User: The target is a NusB/RsmB/TIM44 domain-containing protein from a Candidatus Aminicenantes bacterium.

Target sequence: MFRIKYSREVALKLLYLIDANHIVDADPGELLQENAVFFKGLNDVESGYVFKILEQILASRNEIDEAISDRLIGWRFSRLNVIERNLLRLGVAESRFNDQRAVIIDDIVRMAKKYGDLDSFRIVNAVLDKVIP

Starting minibinder: MSEAEKKIRKIAEKIAEIAEKRGGNLSEEVAAYYANAIYVLMLSLKGNYSEEEIKRRRKKALALFGLPELDEFLDE

Predicted structure:
């Protein structure tokens, strides 16, 4: 069984920790292992999916952030909160190996509504619609 | 030890306690990552939002981390 939405939530949590702690050389496998107590029954397929998302972002963060920044109309990248910028990073990274664009954007918007500010989902939806081909 | 470092340490100790109650072990380093993330969030909200808005945003972050037990602890 593959709970892909759960994998995205786990990825967001770990991206938050990386971001807030300014971790530049994180090991995705080590992060998953060290945080296992907080992940309910994360199986091998699900952890592998999280690994792929984190690997993309850690390898290409500057490129991903620039792509996001180029699509921010009326907002500066530095004005995005931790949830917003990491949801955008998540969506861009996942889109590089998963071609289900509409499904990715819908689930990222769901998480923006759940974890973000009142208007976070609007910003996230608008930017991802433009940056994911 | 600074006041920030003391507060981060108290939060980290509480997080380690929560992890232990769930039958797991959390290294001091990982507990500190969570504590720092929460402390930085609280600083970023201070002075920018009403008390009600700060509590709501904090609850959302704690839910993402799986640490709802911290909400009352942080109300100091």
């Amino acid at each position: 069984m593959f709970r892909i939405k759960y994998s995205r939530e786990v990825a967001l949590k770990l991206l938050y920790l990386i971001d807030a702690n300014h971790i530049v050389d994180a090991d995705p496998g080590e992060l998953l292992q060290e945080n296992a107590v907080f992940f309910k029954g994360l199986n091998d397929v699900e952890s592998g999916y999280v690994f792929k998302i984190l690997e993309q972002i850690l390898a290409s963060r500057n490129e991903i952030d620039e792509a996001i920044s180029d699509r921010l109309i009326g907002w500066r990248f530095s004005r995005l909160n931790v949830i917003e910028r990491n949801l955008l990073r998540l969506g861009v990274a996942e889109s590089r190996f998963n071609d289900q664009r509409a499904v990715i954007i819908d689930d990222i918007v769901r998480m923006a509504k759940k974890y973000g500010d009142l208007d976070s989902f609007r910003i996230v939806n608008a930017v991802l619609d433009k940056v994911i081909p | 030890m600074s006041e920030a470092e003391k507060k981060i340490r108290k939060i980290a100790e509480k997080i380690a306690e929560i992890a232990e109650k769930r039958g797991g072990n959390l290294s001091e380093e990982v507990a500190a990552y969570y504590a720092n993330a929460i402390y930085v969030l609280m600083l970023s909200l201070k002075g920018n939002y009403s008390e009600e808005e700060i509590k709501r945003r904090r609850k959302k972050a704690l839910a993402l981390f799986g640490l709802p037990e911290l909400d009352e602890f942080l109300d100091e």

Model: Every structure and binding outcome here is a computed prediction, not a measurement.

User: The first trial is L41F. In the binder's second helix, L41 only grazes target Y16. What happens?

Model: Predicted binding is essentially unchanged, so the starting design remains the template. F41 packs against target Y16 and I83, and its backbone hydrogen-bonds to Y16. Elsewhere, binder R57 loses its salt bridge to target D117 and binder K60 its hydrogen bond to target G116, so gains and losses may cancel.

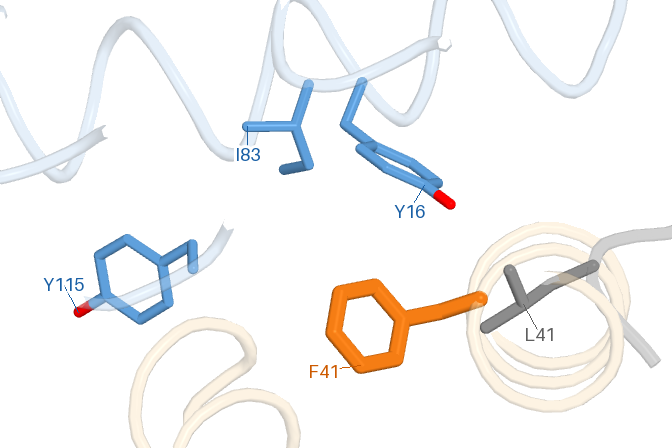
L41F beside target Y16, I83 and Y115, with the old side chain gray, the new one orange and target residues blue. Each close-up shows one of several predicted models, with close polar atoms joined by dashes; only those that persist from model to model count as bonds in the text.

User: What about V30L/N36Q/R57E/L64P? On the target, V30 touches E34, N36 hydrogen-bonds to N21, R57 pairs with D117, and L64 lies against L12, K13 and Y115.

Model: This is predicted to destabilize the complex severely, and no reliable pose emerges. Proline could disrupt the binder's third helix and glutamate could repel target D117, but the four effects cannot be separated.

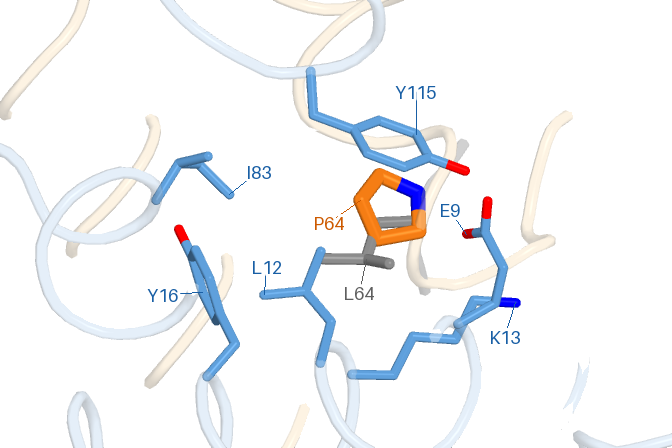
L64P with target L12, K13, Y16 and Y115.

User: Suppose the only mutation is L64M, at that same contact with target L12, K13 and Y115.

Model: Predicted binding is sharply reduced. M64 keeps L12 and Y115 but loses K13, while binder K60 lets go of target Y115 and G116. Methionine is also hydrophobic, so the site probably depends on leucine's branched shape.

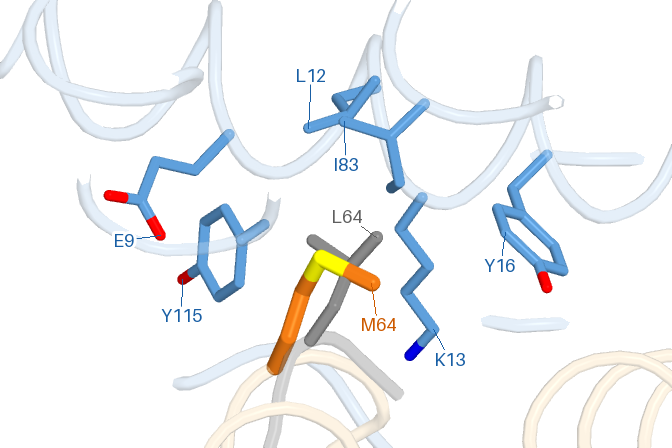
L64M with target L12, K13, Y16 and Y115.

User: Next is A19G/Y33E/L41Q/L64N. A19, in the first helix, touches target V37 and F38, and Y33 contacts target N21 and I23. L41 and L64 sit as before.

Model: The variant is far inferior by the score, and its placement on the target is uncertain. All four mutations remove nonpolar surface, a plausible cause, though none can be singled out.

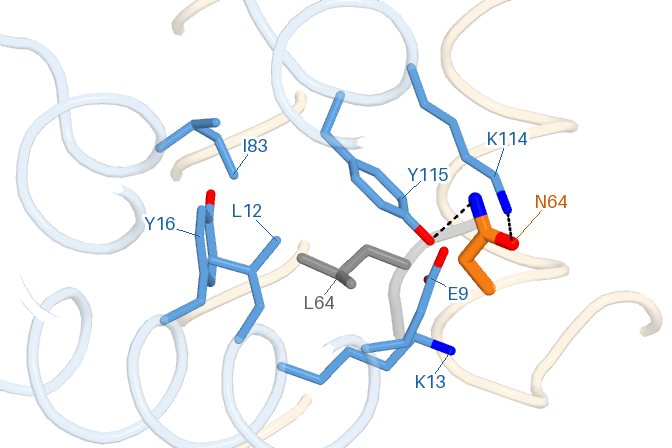
L64N with target L12, K13, Y16 and Y115.

User: How does G24N fare? This loop glycine just brushes target V37.

Model: It is predicted to bind more weakly. N24 packs against V37, but binder A19, R22 and K60 lose contact with target V37, F38 and Y115, respectively. A side chain here may crowd the interface or restrict a turn that needs glycine's flexibility.

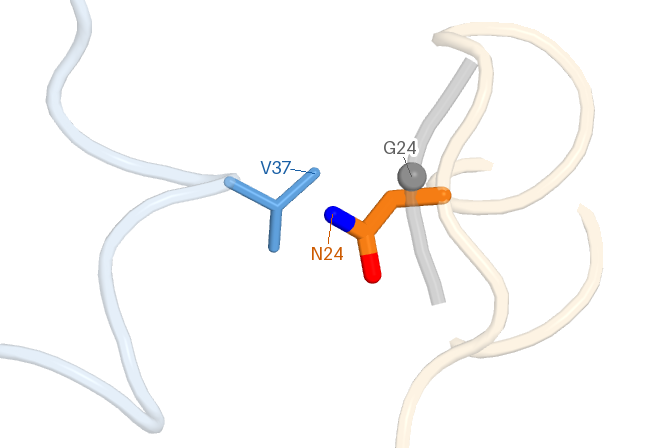
G24N beside target V37.

User: And K60W? In the third helix, K60 rests on target Y115 and hydrogen-bonds to the backbone of target G116.

Model: The mutation is predicted to be strongly deleterious. W60 trades both contacts for packing on target K114. Binder R57 picks up a hydrogen bond to G116 but loses its salt bridge with target D117. A rigid indole seems a poor substitute for a slender chain that can lie along Y115 and still reach the backbone.

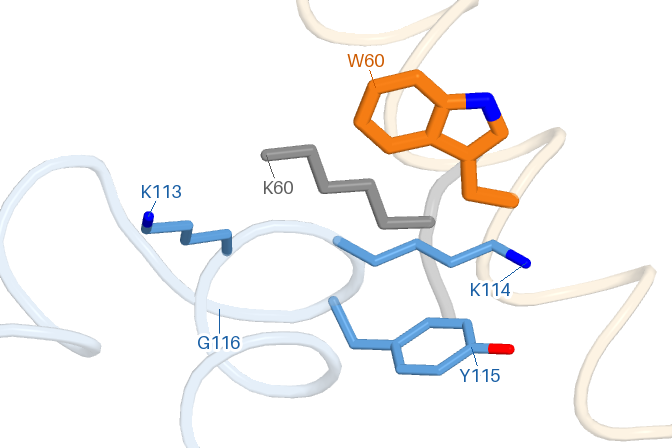
W60, from the K60W mutation, with target K114, Y115 and G116.

User: What does Y34F do? In the second helix, Y34 packs against target K13, L17, N35 and F38, and hydrogen-bonds to K13 and N35.

Model: Predicted binding is greatly reduced. F34 packs against the same four residues, but both hydrogen bonds vanish, as do binder K60's contacts. Since only the hydroxyl is removed, it likely helps hold the binder in position.

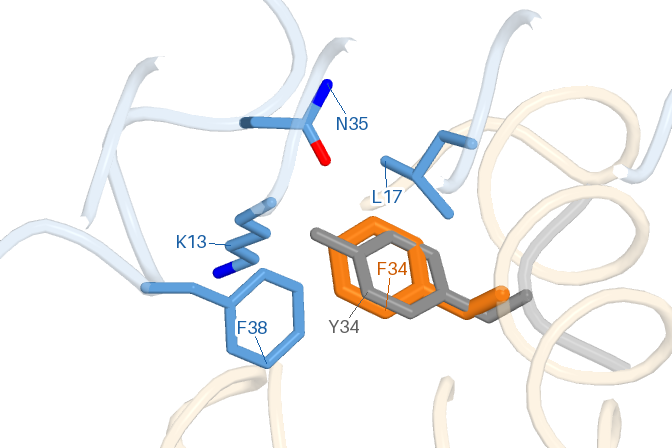
Y34F with target K13, L17, N35 and F38.

User: Consider A19V/A37R/L64K/F65I. On the target, A19 touches V37 and F38, A37 touches Y16, and L64 touches L12, K13 and Y115. F65 packs against K13, Y16 and L17, with its backbone hydrogen-bonded to K13.

Model: This set is far inferior by the score and yields no trustworthy pose. Arginine may not fit alanine's space, and lysine would bring positive charge near target K13, but these are untested explanations.

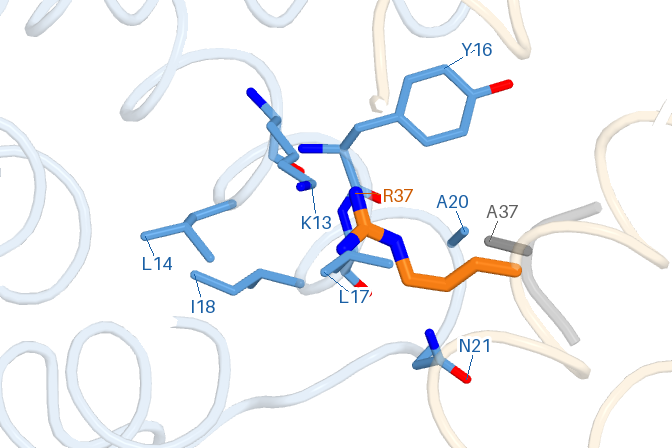
A37R laid onto the template's pose, with target Y16, L17, A20 and N21.

User: What about G66S, in the loop after the third helix? G66 makes only glancing contact with target F38.

Model: Predicted binding is improved, and this variant becomes the template. S66 only lightly touches target K13 and F38, so the contacts do not explain the gain. Serine might steady the loop.

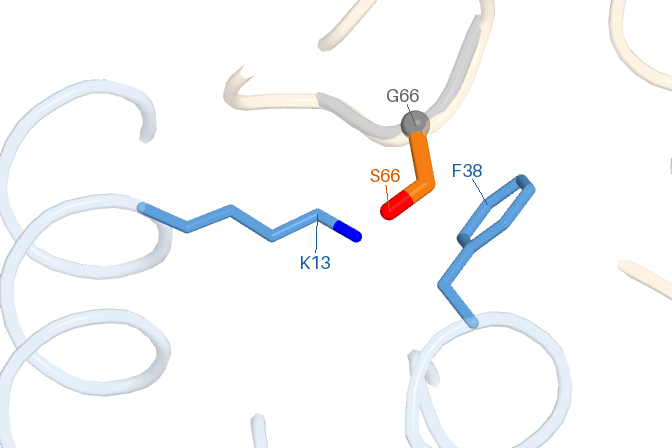
G66S near target K13 and F38.

User: Now take L26E/Y34L/L64W/F65M. Loop residue L26 lies on target F38. In this template, Y34 packs against target L17, N35 and F38 and hydrogen-bonds only to N35. L64 and F65 keep their contacts around target K13.

Model: These mutations are predicted to destabilize the complex greatly, leaving no dependable pose. They put a charge beside F38, remove Y34's hydroxyl and reshape the third helix's packing, and any of these could contribute.

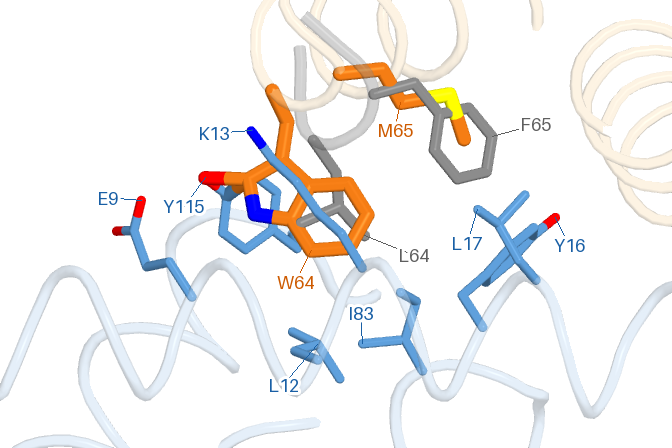
L64W/F65M with target L12, K13, Y16, L17 and Y115.

User: How about F65H alone, where phenylalanine packs against target K13, Y16 and L17 and makes a backbone hydrogen bond to K13?

Model: It is predicted to be roughly neutral, and the template stays. H65 keeps all three packing partners, though the hydrogen bond is gone. A smaller, more polar ring apparently covers this surface well enough.

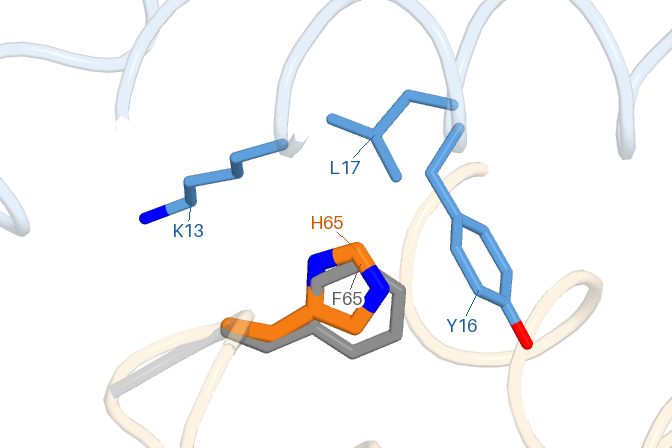
F65H with target K13, Y16 and L17.

User: The next trial is A19E/Y33W/Y34A/L67M. On the target, A19 now touches just V37, Y33 contacts N21 and I23, Y34 engages L17, N35 and F38, and loop residue L67 rests on F38.

Model: The variant is predicted to bind much more weakly. E19, W33 and M67 keep their predecessors' partners, and W33 adds target L31, but A34 retains only F38. The salt bridge from binder R57 also goes. Losing Y34's ring and hydroxyl is a likely factor, though this trial does not isolate it.

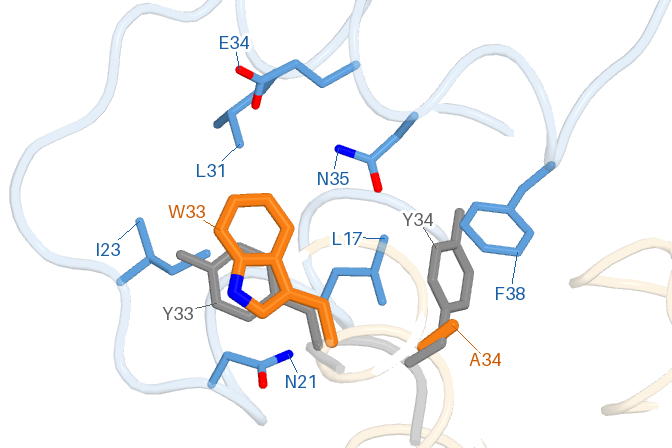
Y33W/Y34A with target L17, N21, I23, L31, N35 and F38.

User: And N25K/Y34F/N36Q/V40T? N25 and V40 have no consistent target contact, while Y34 and N36 hydrogen-bond to target N35 and N21, respectively.

Model: Predicted binding is much reduced. F34 and Q36 touch those asparagines without hydrogen-bonding, and K25 and T40 merely skim target V37 and A20. Y34F was costly alone on the earlier template and may account for much of this.

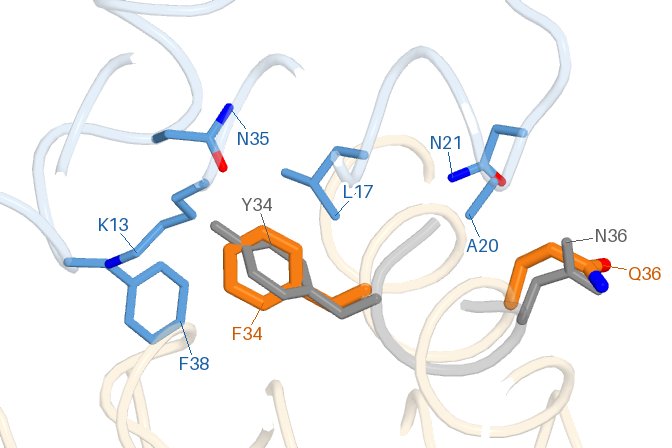
Y34F/N36Q with target L17, N21, N35 and F38.

User: What happens with G24Y, at the loop glycine that brushes target V37?

Model: It is predicted to be strongly deleterious. Y24 packs against V37, yet binder A19, R22 and K60 lose the same contacts as with G24N. Both results suggest that a side chain here nudges the binder out of position.

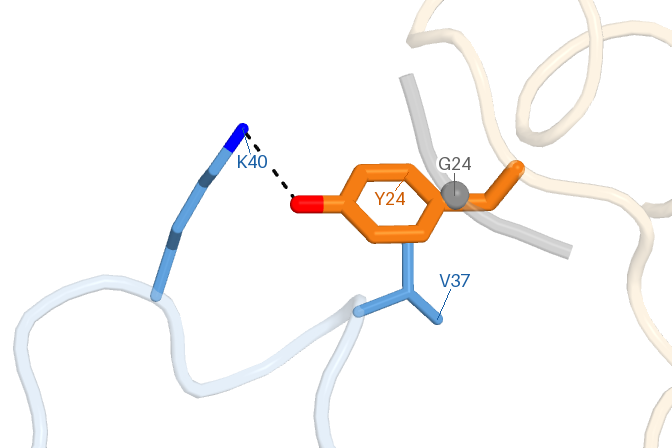
G24Y near target V37 and K40.

User: What of I15V/M42E/A61L/A63E? I15 grazes target F38 and A63 grazes target Y115, while M42 and A61 make no lasting target contact.

Model: This combination is predicted to stabilize the complex and becomes the template, with S66 carried along. L61 packs against target Y16, E63 against target Y115, and binder A19 regains target F38. V15 still only grazes F38, and E42 has no steady partner. Longer side chains on the third helix plausibly cover the two tyrosines better, but no single mutation can take the credit.

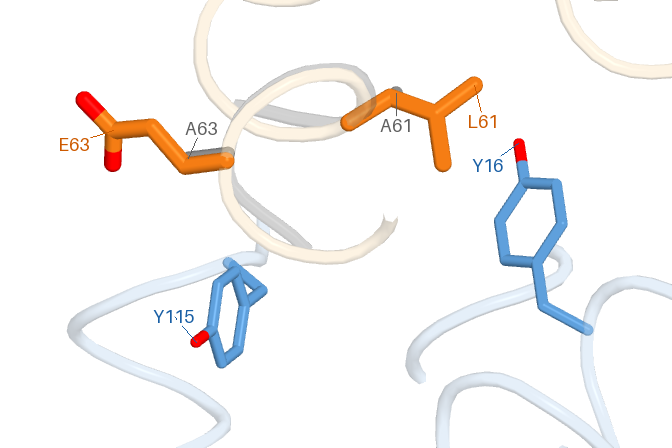
A61L/A63E with target Y16 and Y115.

User: On this template, what does Y34A do? Y34 still packs against target L17, N35 and F38 and hydrogen-bonds to N35.

Model: Predicted binding is sharply reduced, so the template stands. A34 scarcely reaches L17, and binder K60 loses target Y115 and G116. A new hydrogen bond from binder Y49 to target D117 does not compensate. Together with Y34F, this suggests the site needs the whole tyrosine.

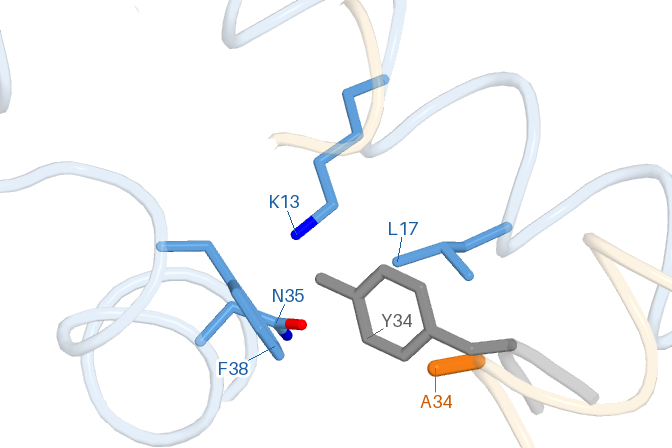
Y34A with target K13, L17, N35 and F38.

User: Which design is best overall?

Model: The one carrying I15V/M42E/A61L/A63E/G66S, which is far superior to the start by the score. In its confidently modeled interface, binder S66 hydrogen-bonds to the backbone of target F38, and binder L64 also reaches target Y16.

Final sequence: MSEAEKKIRKIAEKVAEIAEKRGGNLSEEVAAYYANAIYVLELSLKGNYSEEEIKRRRKKLLELFSLPELDEFLDE

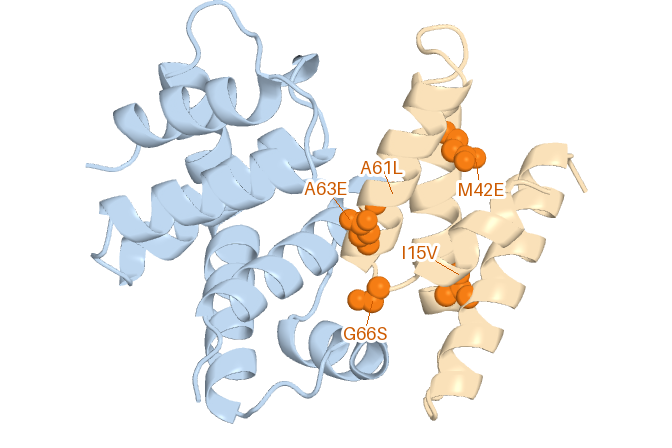
The final complex, with the target pale blue, the binder pale orange and side chains that differ from the start as orange spheres.

User: What does this target want from a binder?

Model: The predictions favor tyrosine at binder position 34, with its ring against target L17 and F38 and its hydroxyl bonded to N35. They favor leucine at 64, against target L12, K13, Y16 and Y115, and lysine at 60, reaching target Y115 and G116. At 65, either phenylalanine or histidine serves. Serine is preferred to glycine at 66, and L61 and E63 belong to a favorable combination that adds packing on the target's tyrosines.

Binder A19, R22, L26 and L67 surround target F38, binder Y33 and N36 hydrogen-bond to target N21, and binder R57 pairs with target D117, though none of these is tested alone.

The predictions argue against replacing glycine at 24, trimming Y34, putting tryptophan at 60, or swapping L64 even for methionine. A new local contact is often offset by losses elsewhere, so the favored mutations are those that add contact while preserving the existing fit.